The target is the ATP-binding protein of an oligopeptide ABC transporter from Halobacteria. The binder is a 79-residue miniprotein.

Target sequence: MTDTEQETLVRVEGLEKEFPVGSGLVTDLLNSIRGEEGDAVHAIDGIDFDLREGETFGIAGESGCGKTTTGMCLTKLYEPTGGSIYYDGEDIADKSGSDLTNFRQNAQMIFQDPFESLNPRMTVYDTVVEPLRIHDIPNQRARVRRALEFAELEPAESFFDRYPHELSGGQRQRLAIARALVIDPEFIVADEPVSMLDVSLRAGVLSLLERMTDEFGLSVVYISHDLSLLRHMCDRLAIMYMGKIVEQGPTEEIITNPKHPYTRALIDAVPVPDPTAGRERVELQGEVGDAINVPSGCRFKNRCEKYIGGVCDAVQPPLERKSDVEDEREVACHLYESAEGFDPYAGIEDEREDAAEPVESSAD

Starting binder sequence: GLEEIKEEALRRAVAKIKGLPELSEYELFLVYFDIALDLYDEANEDDDDGEPFNYYTFIMFRLFFKENYAYLQEVQRNR

Here is the predicted structure of the unmutated complex.
Amino acid sequence: MTDTEQETLVRVEGLEKEFPVGSGLVTDLLNSIRGEEGDAVHAIDGIDFDLREGETFGIAGESGCGKTTTGMCLTKLYEPTGGSIYYDGEDIADKSGSDLTNFRQNAQMIFQDPFESLNPRMTVYDTVVEPLRIHDIPNQRARVRRALEFAELEPAESFFDRYPHELSGGQRQRLAIARALVIDPEFIVADEPVSMLDVSLRAGVLSLLERMTDEFGLSVVYISHDLSLLRHMCDRLAIMYMGKIVEQGPTEEIITNPKHPYTRALIDAVPVPDPTAGRERVELQGEVGDAINVPSGCRFKNRCEKYIGGVCDAVQPPLERKSDVEDEREVACHLYESAEGFDPYAGIEDEREDAAEPVESSAD
Amino acid sequence: GLEEIKEEALRRAVAKIKGLPELSEYELFLVYFDIALDLYDEANEDDDDGEPFNYYTFIMFRLFFKENYAYLQEVQRNR
Repeated sequence: MTDTEQETLVRVEGLEKEFPVGSGLVTDLLNSIRGEEGDAVHAIDGIDFDLREGETFGIAGESGCGKTTTGMCLTKLYEPTGGSIYYDGEDIADKSGSDLTNFRQNAQMIFQDPFESLNPRMTVYDTVVEPLRIHDIPNQRARVRRALEFAELEPAESFFDRYPHELSGGQRQRLAIARALVIDPEFIVADEPVSMLDVSLRAGVLSLLERMTDEFGLSVVYISHDLSLLRHMCDRLAIMYMGKIVEQGPTEEIITNPKHPYTRALIDAVPVPDPTAGRERVELQGEVGDAINVPSGCRFKNRCEKYIGGVCDAVQPPLERKSDVEDEREVACHLYESAEGFDPYAGIEDEREDAAEPVESSAD
Repeated sequence: GLEEIKEEALRRAVAKIKGLPELSEYELFLVYFDIALDLYDEANEDDDDGEPFNYYTFIMFRLFFKENYAYLQEVQRNR
């Protein structure tokens, strides 16, 4: 399927998700011990993107950037605290009862750890048949067999009575994929789908995921820290940092010609297996900051080699198209000129000009 | 309700693991989940209109366990 004239299946506008402190007895005790009081963690702090029918969309970033939380919101396993998610033009925020059930038939998730979705008290057959029972779908045994065979758990009947602990890690992930597919969903979120697998098993599961998208025409959101995976699997890519998207657009352009300093650093940190490539490795500075103590302005400024002064401190760069970037990507960085009329200097020129460098020898 | 079941299952899991050797994450989850499932079944045993245990119920218990896993590890270390 080409990317021209595709309809939007999922639209995300200003999505926010906060996790209130004290959501459980143990969390309350730990916060008391540490002296923390009821703060909220802003896991997603205003993001915008869409997923088109038949499209594969990647979300990348360091651990804790909000990418998994985004997937949980897209499937309504988490409730957003702000913004909107539209599925086929309908806001999913108010879905409950039968409307929620119908949405969940079409929106399935594959978890990083298959034990997050595989009930240890249920057999393989029970696991795969459950969505069909929930949604009152006929021909259940035949559908279960076909889903297991697609996932390469063959002969399917030899697996029916096994429990998840009787399977290898690769077989458990194939089972989770079979469960997600058996209901013929419209879209799937795949959260780090191979990261817990032994390296020797990853190619087989990735091949299965490719067949899933190719044969069923599914729309997929891949969440991964592995940019090589996303380059291979995805049409478009978003890079997340501290609850925000800092760059998004066509995957190949972003990977081969990154514009945001964070994106460049993330890509340069990937090992280069060909020793003749000649590309120098760039070490990513520092660590992802605390989601509670978010810096003003550009959130990446303290780790950025391209920091340009007061504008990075004062103004949060919007995610937008840039007139000095050759393709249609959006970049949240003050290095580039807005194509949409935003002037980051409109309110801060005097402060920038008046900023004096501290004298290093003033220490007593 | 379901919130009370999640929290009661955690309290009982804490008490139970104090008498056990050190457990893996999966083994800790099984201790928690067996308790949570028993409590859920008790709360819904005679309720003809009660919701059956399903995939989304399982996800809720699993997520709550993950939110509290670090504490359960600390309970095991400090025994």

The site combines helices, strands and loops. At the outset, the binder's helix 2 lies against target F115 and N119 to R121. Helix 3 shares that loop and extends over target M72, L77, R104, F111, E116 and R179. All structures and binding effects described here, however plausible, are computed rather than measured. Each trial alters the incumbent, the best design so far.

## Trial 1: Positions 53, 58 and 74

Given F53L, F58E and E74I, predicted binding drops sharply. No reliable bound structure emerges. In the incumbent, binder F53 only grazes the target and E74 makes no lasting contact, but F58 rests along target S117, L118, N119 and P120. Replacing that ring with a charged side chain is the likeliest cause, although the changes are not tested separately.

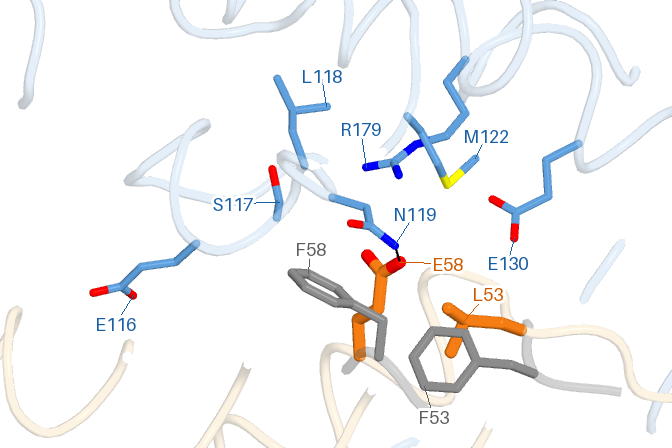
F58E and F53L near target S117, L118, N119 and E130, with old side chains gray, new ones orange and target residues blue. Only one of the repeated predictions is pictured each time, with dashes for its possible hydrogen bonds; the discussion ignores those that don't recur across predictions.

## Trial 2: Positions 7, 29, 30 and 58

The binding outlook for E7T, F29M, L30F and F58Q is likely very negative. Again the complex cannot be modelled with confidence. Binder E7 lies outside the interface, whereas F29, L30 and F58 all touch target P120. Glutamine avoids a charge at 58 but offers no flat hydrophobic face, and reshaping two other proline contacts may add to the loss.

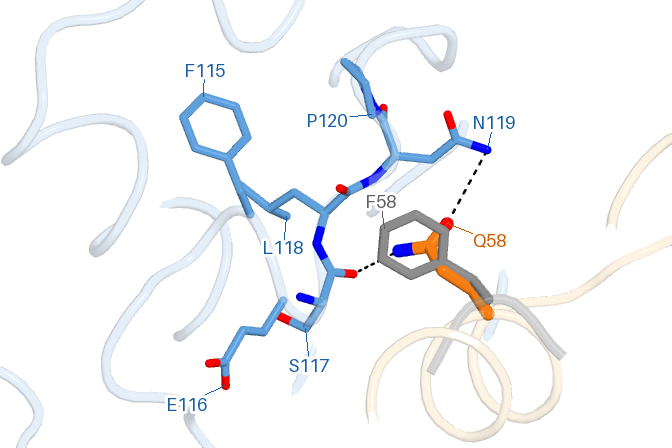
F58Q beside the target stretch from F115 to P120.

## Trial 3: Positions 58, 63 and 74

Following F58S, L63M and E74W, the binder is predicted to bind far less tightly, with no dependable placement on the target. Serine is too small to cover the loop as F58 does. Binder L63, which touches target M72, also changes, but removal of the ring at 58 is common to all three trials so far, suggesting that it anchors the interface.

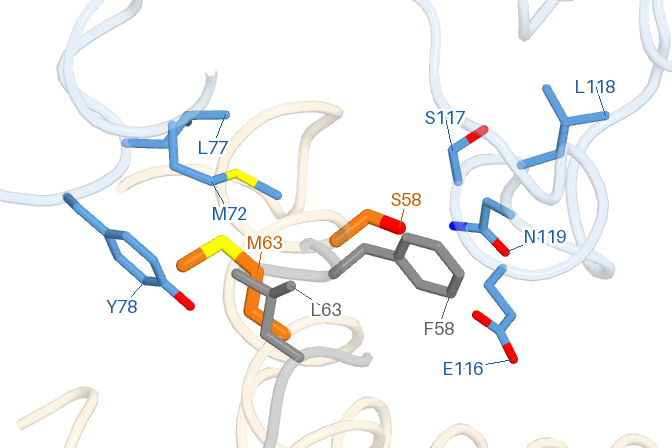
F58S and L63M with target M72, L77, Y78 and E116 to N119.

## Trial 4: Positions 37, 55 and 56

One would expect the L37Y, Y55Q and Y56D variant to bind more weakly than the incumbent. Binder Q55 adds hydrogen bonds to target R179 and the S117 backbone, and D56 forms a salt bridge with target R104. However, position 56 loses target L77, position 37 loses R121, and binder F29 leaves P120. Polar groups must shed water to pair up, so the new bonds may not repay the lost packing.

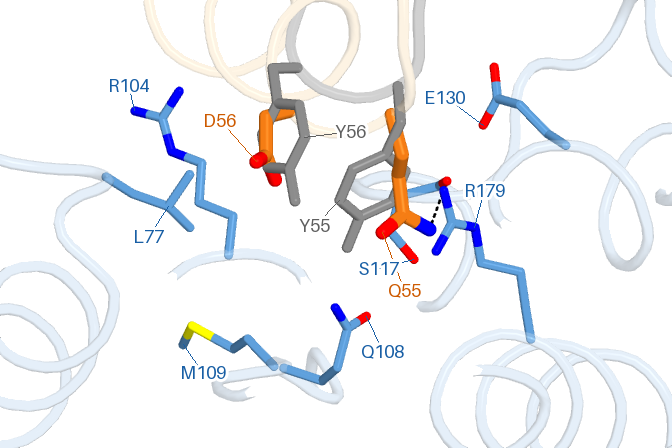
Y55Q and Y56D among target L77, R104, S117, E130 and R179.

## Trial 5: Positions 55, 56 and 63

With Y55M, Y56W and L63M, the binder is predicted to associate with the target more readily. Binder Y56 touches target L77 and R104; the larger W56 keeps both and adds T75, Q108 and M109. Binder M55 gives up target S117 but retains R179 and a backbone hydrogen bond to E130, while M63 trades M72 for L77 and Y78.

The broad tryptophan ring plausibly supplies much of the gain, which comes despite binder E25 approaching the like-charged target E116. All three changes carry forward.

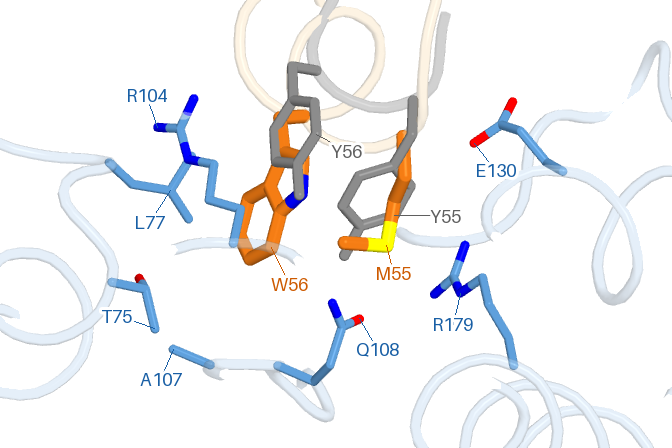
Y56W and Y55M with target T75, L77, R104, Q108, E130 and R179.

## Trial 6: Positions 7, 54 and 66

Given E7F, N54V and K66R, computed binding falls steeply, and no credible complex is obtained. Binder E7 and N54 only brush the target, whereas K66 forms a salt bridge with target E116. Arginine preserves the charge, so the old contacts do not readily explain the result. Its bulkier tip may fit poorly, or valine may disturb the loop leading into helix 3.

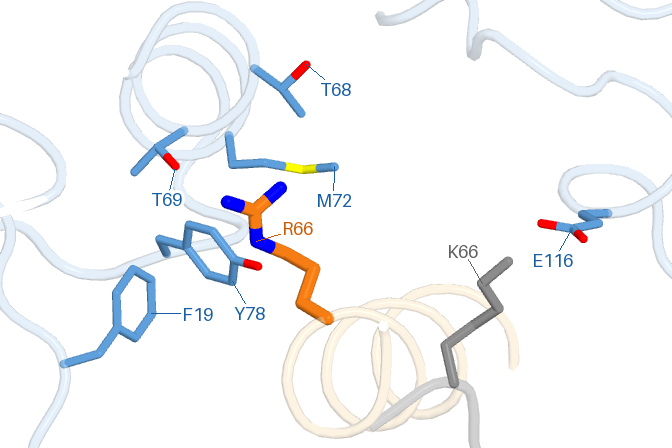
K66R, laid onto the earlier design's pose, near target M72, Y78 and E116.

## Trial 7: Positions 26, 29, 60 and 70

For Y26F, F29T, M60L and A70V, the predicted outlook is strongly negative. The binder shifts on the target. Position 26 loses target F115 and position 29 loses P120, while the unchanged binder L30 and F33 leave P120 and N119, respectively. Binder L60 still touches target L77, and position 70 remains out of contact. The losses cluster on helix 2, possibly because a short threonine cannot replace the ring against the proline.

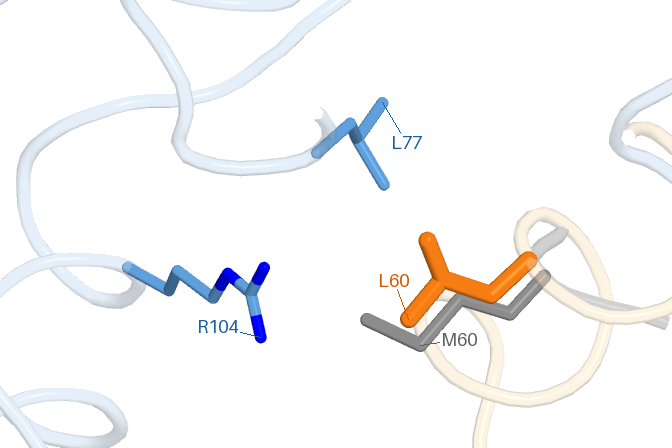
M60L beside target L77 and R104.

## Trial 8: Positions 32, 48, 58 and 60

Following Y32F, D48E, F58Y and M60E, the binder is expected to hold the target more tightly. Binder Y58 preserves the packing along target S117 to P120 and adds hydrogen bonds to the backbone of E116 and L118. Unlike the earlier replacements at 58, tyrosine supplies a polar group while keeping the ring, which probably explains the gain.

Binder positions 32 and 48 make no steady contact, E60 only skims target L77, and M63 picks up target M72. This variant becomes the incumbent.

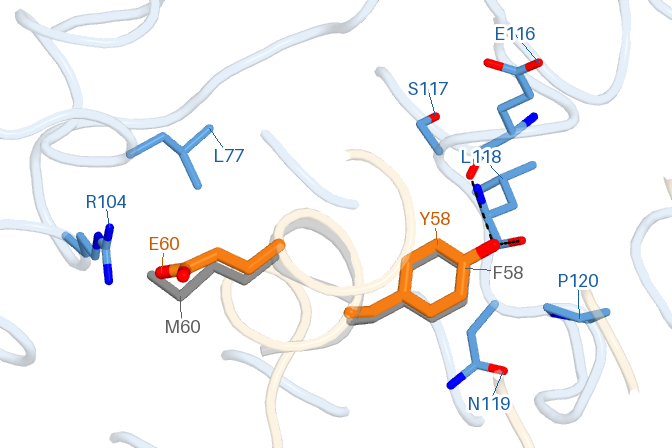
F58Y and M60E with target L77, R104 and E116 to P120.

## Trial 9: Positions 29, 66 and 68

One would expect the F29H, K66I and N68M variant to bind far more weakly. Its position on the target is unresolved. Isoleucine cannot reproduce the salt bridge from binder K66 to target E116, and histidine is a more polar partner for target P120 than F29. Either could be responsible; binder N68 has little contact to lose.

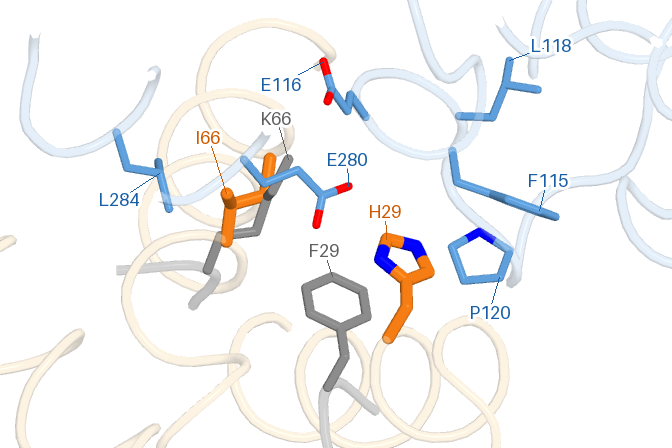
K66I and F29H near target F115, E116, L118 and P120.

## Trial 10: Positions 24, 33 and 37

The target is predicted to associate more readily with the S24D, F33L and L37K variant than with the incumbent. Binder F33 lies on target N119 and R121, whereas L33 settles on P120. Positions 24 and 37 have no steady contact before or after. Elsewhere, binder E60 now packs against target L77, and binder E25 is no longer close to target E116. A better fit at the proline and less charge repulsion may both help, and all three changes are kept.

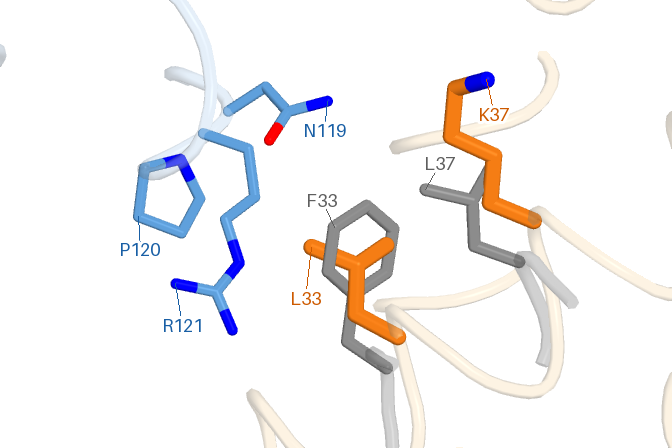
F33L and L37K beside target N119, P120 and R121.

## Trial 11: Positions 51, 55 and 62

Given E51D, M55Y and R62Y, modelled binding drops substantially. The shorter binder D51 loses the hydrogen bond to target T101. Binder Y62 still touches target E116 but cannot form the salt bridge that R62 does. Restoring tyrosine at 55 keeps target R179 and E130 yet forfeits F111, which M55 reaches in the incumbent. Binder E60 also leaves target L77, so no single loss can be blamed.

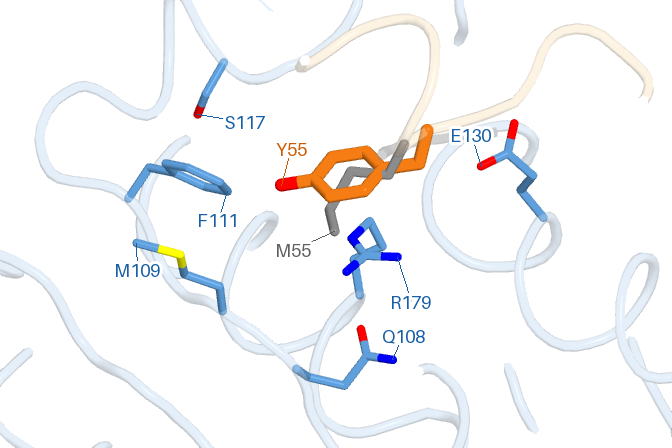
M55Y among target F111, S117, E130 and R179.

## Trial 12: Positions 34, 55 and 59

The computed outlook for D34E, M55E and I59L is markedly unfavorable. Lengthening binder D34 breaks its salt bridge with target R121. Binder E55 gains a salt bridge with target R179, but loses F111 and sits near the negative E130, so repulsion may offset the attraction.

Binder L59 keeps the same partners as I59. Around it, W56 loses target M109, E60 loses L77, and Y58 exchanges its hydrogen bond to the E116 backbone for one to F115.

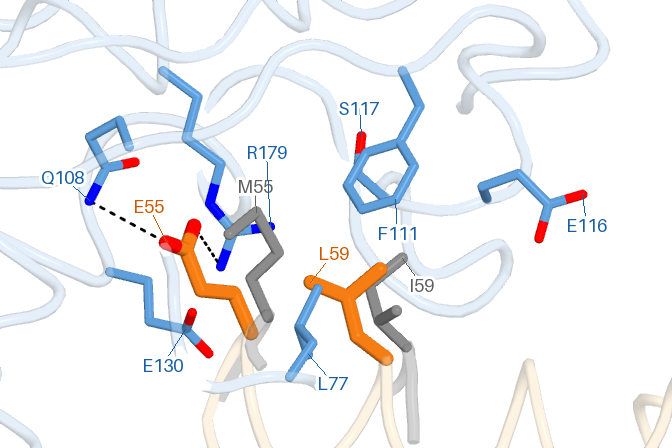
M55E and I59L with target L77, F111, S117, E130 and R179.

## Trial 13: Positions 33, 56 and 66

Following L33D, W56E and K66R, the binder is predicted to bind much less tightly, and no convincing bound structure remains. Acids replace two hydrophobic contacts: binder L33 on target P120, and W56 across its five target neighbors. As with aspartate in trial 4, an acid at 56 seems a poor substitute for a ring, even with target R104 nearby. K66R again accompanies a large loss, though it is never tested alone.

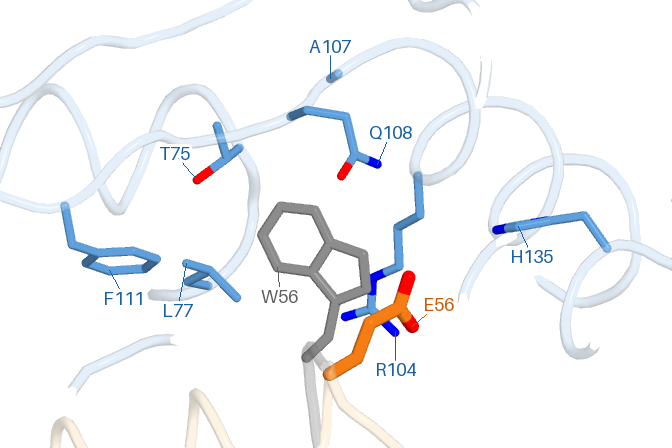
W56E among target T75, L77, R104 and Q108.

## The final design and its site

The best design is that of trial 10, which includes the changes from trials 5 and 8. Its interface is modelled with confidence, and its predicted binding is far better than that of the starting design.

Final binder sequence: GLEEIKEEALRRAVAKIKGLPELDEYELFLVFLDIAKDLYDEANEDDEDGEPFNMWTYIEFRMFFKENYAYLQEVQRNR

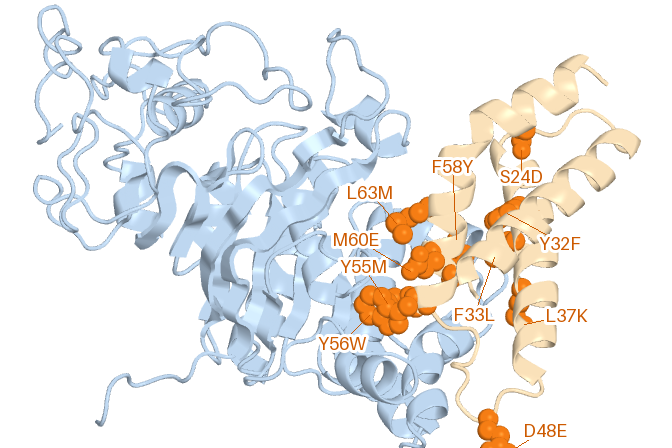
The final complex, with the target pale blue, the binder pale orange and side chains that differ from the start as orange spheres.

Because the changes come in groups, individual preferences are inferences. The predictions favor two aromatic anchors on binder helix 3: tryptophan at 56, covering target T75, L77, R104, Q108 and M109, and tyrosine at 58, lying along S117 to P120 and bonding to the target backbone. Around them, binder M55 and I59 cover target F111, and M63 covers M72 and Y78. On helix 2, binder Y26, F29, L30 and L33 surround target P120 with nonpolar surface.

The favored polar contacts are binder D34 to target R121, E51 to T101, and both R62 and K66 to E116. The predictions argue against trading the rings at 29, 56 and 58 for smaller or polar side chains, placing an acid at 55 beside target E130, or assuming that a change is harmless because it preserves charge.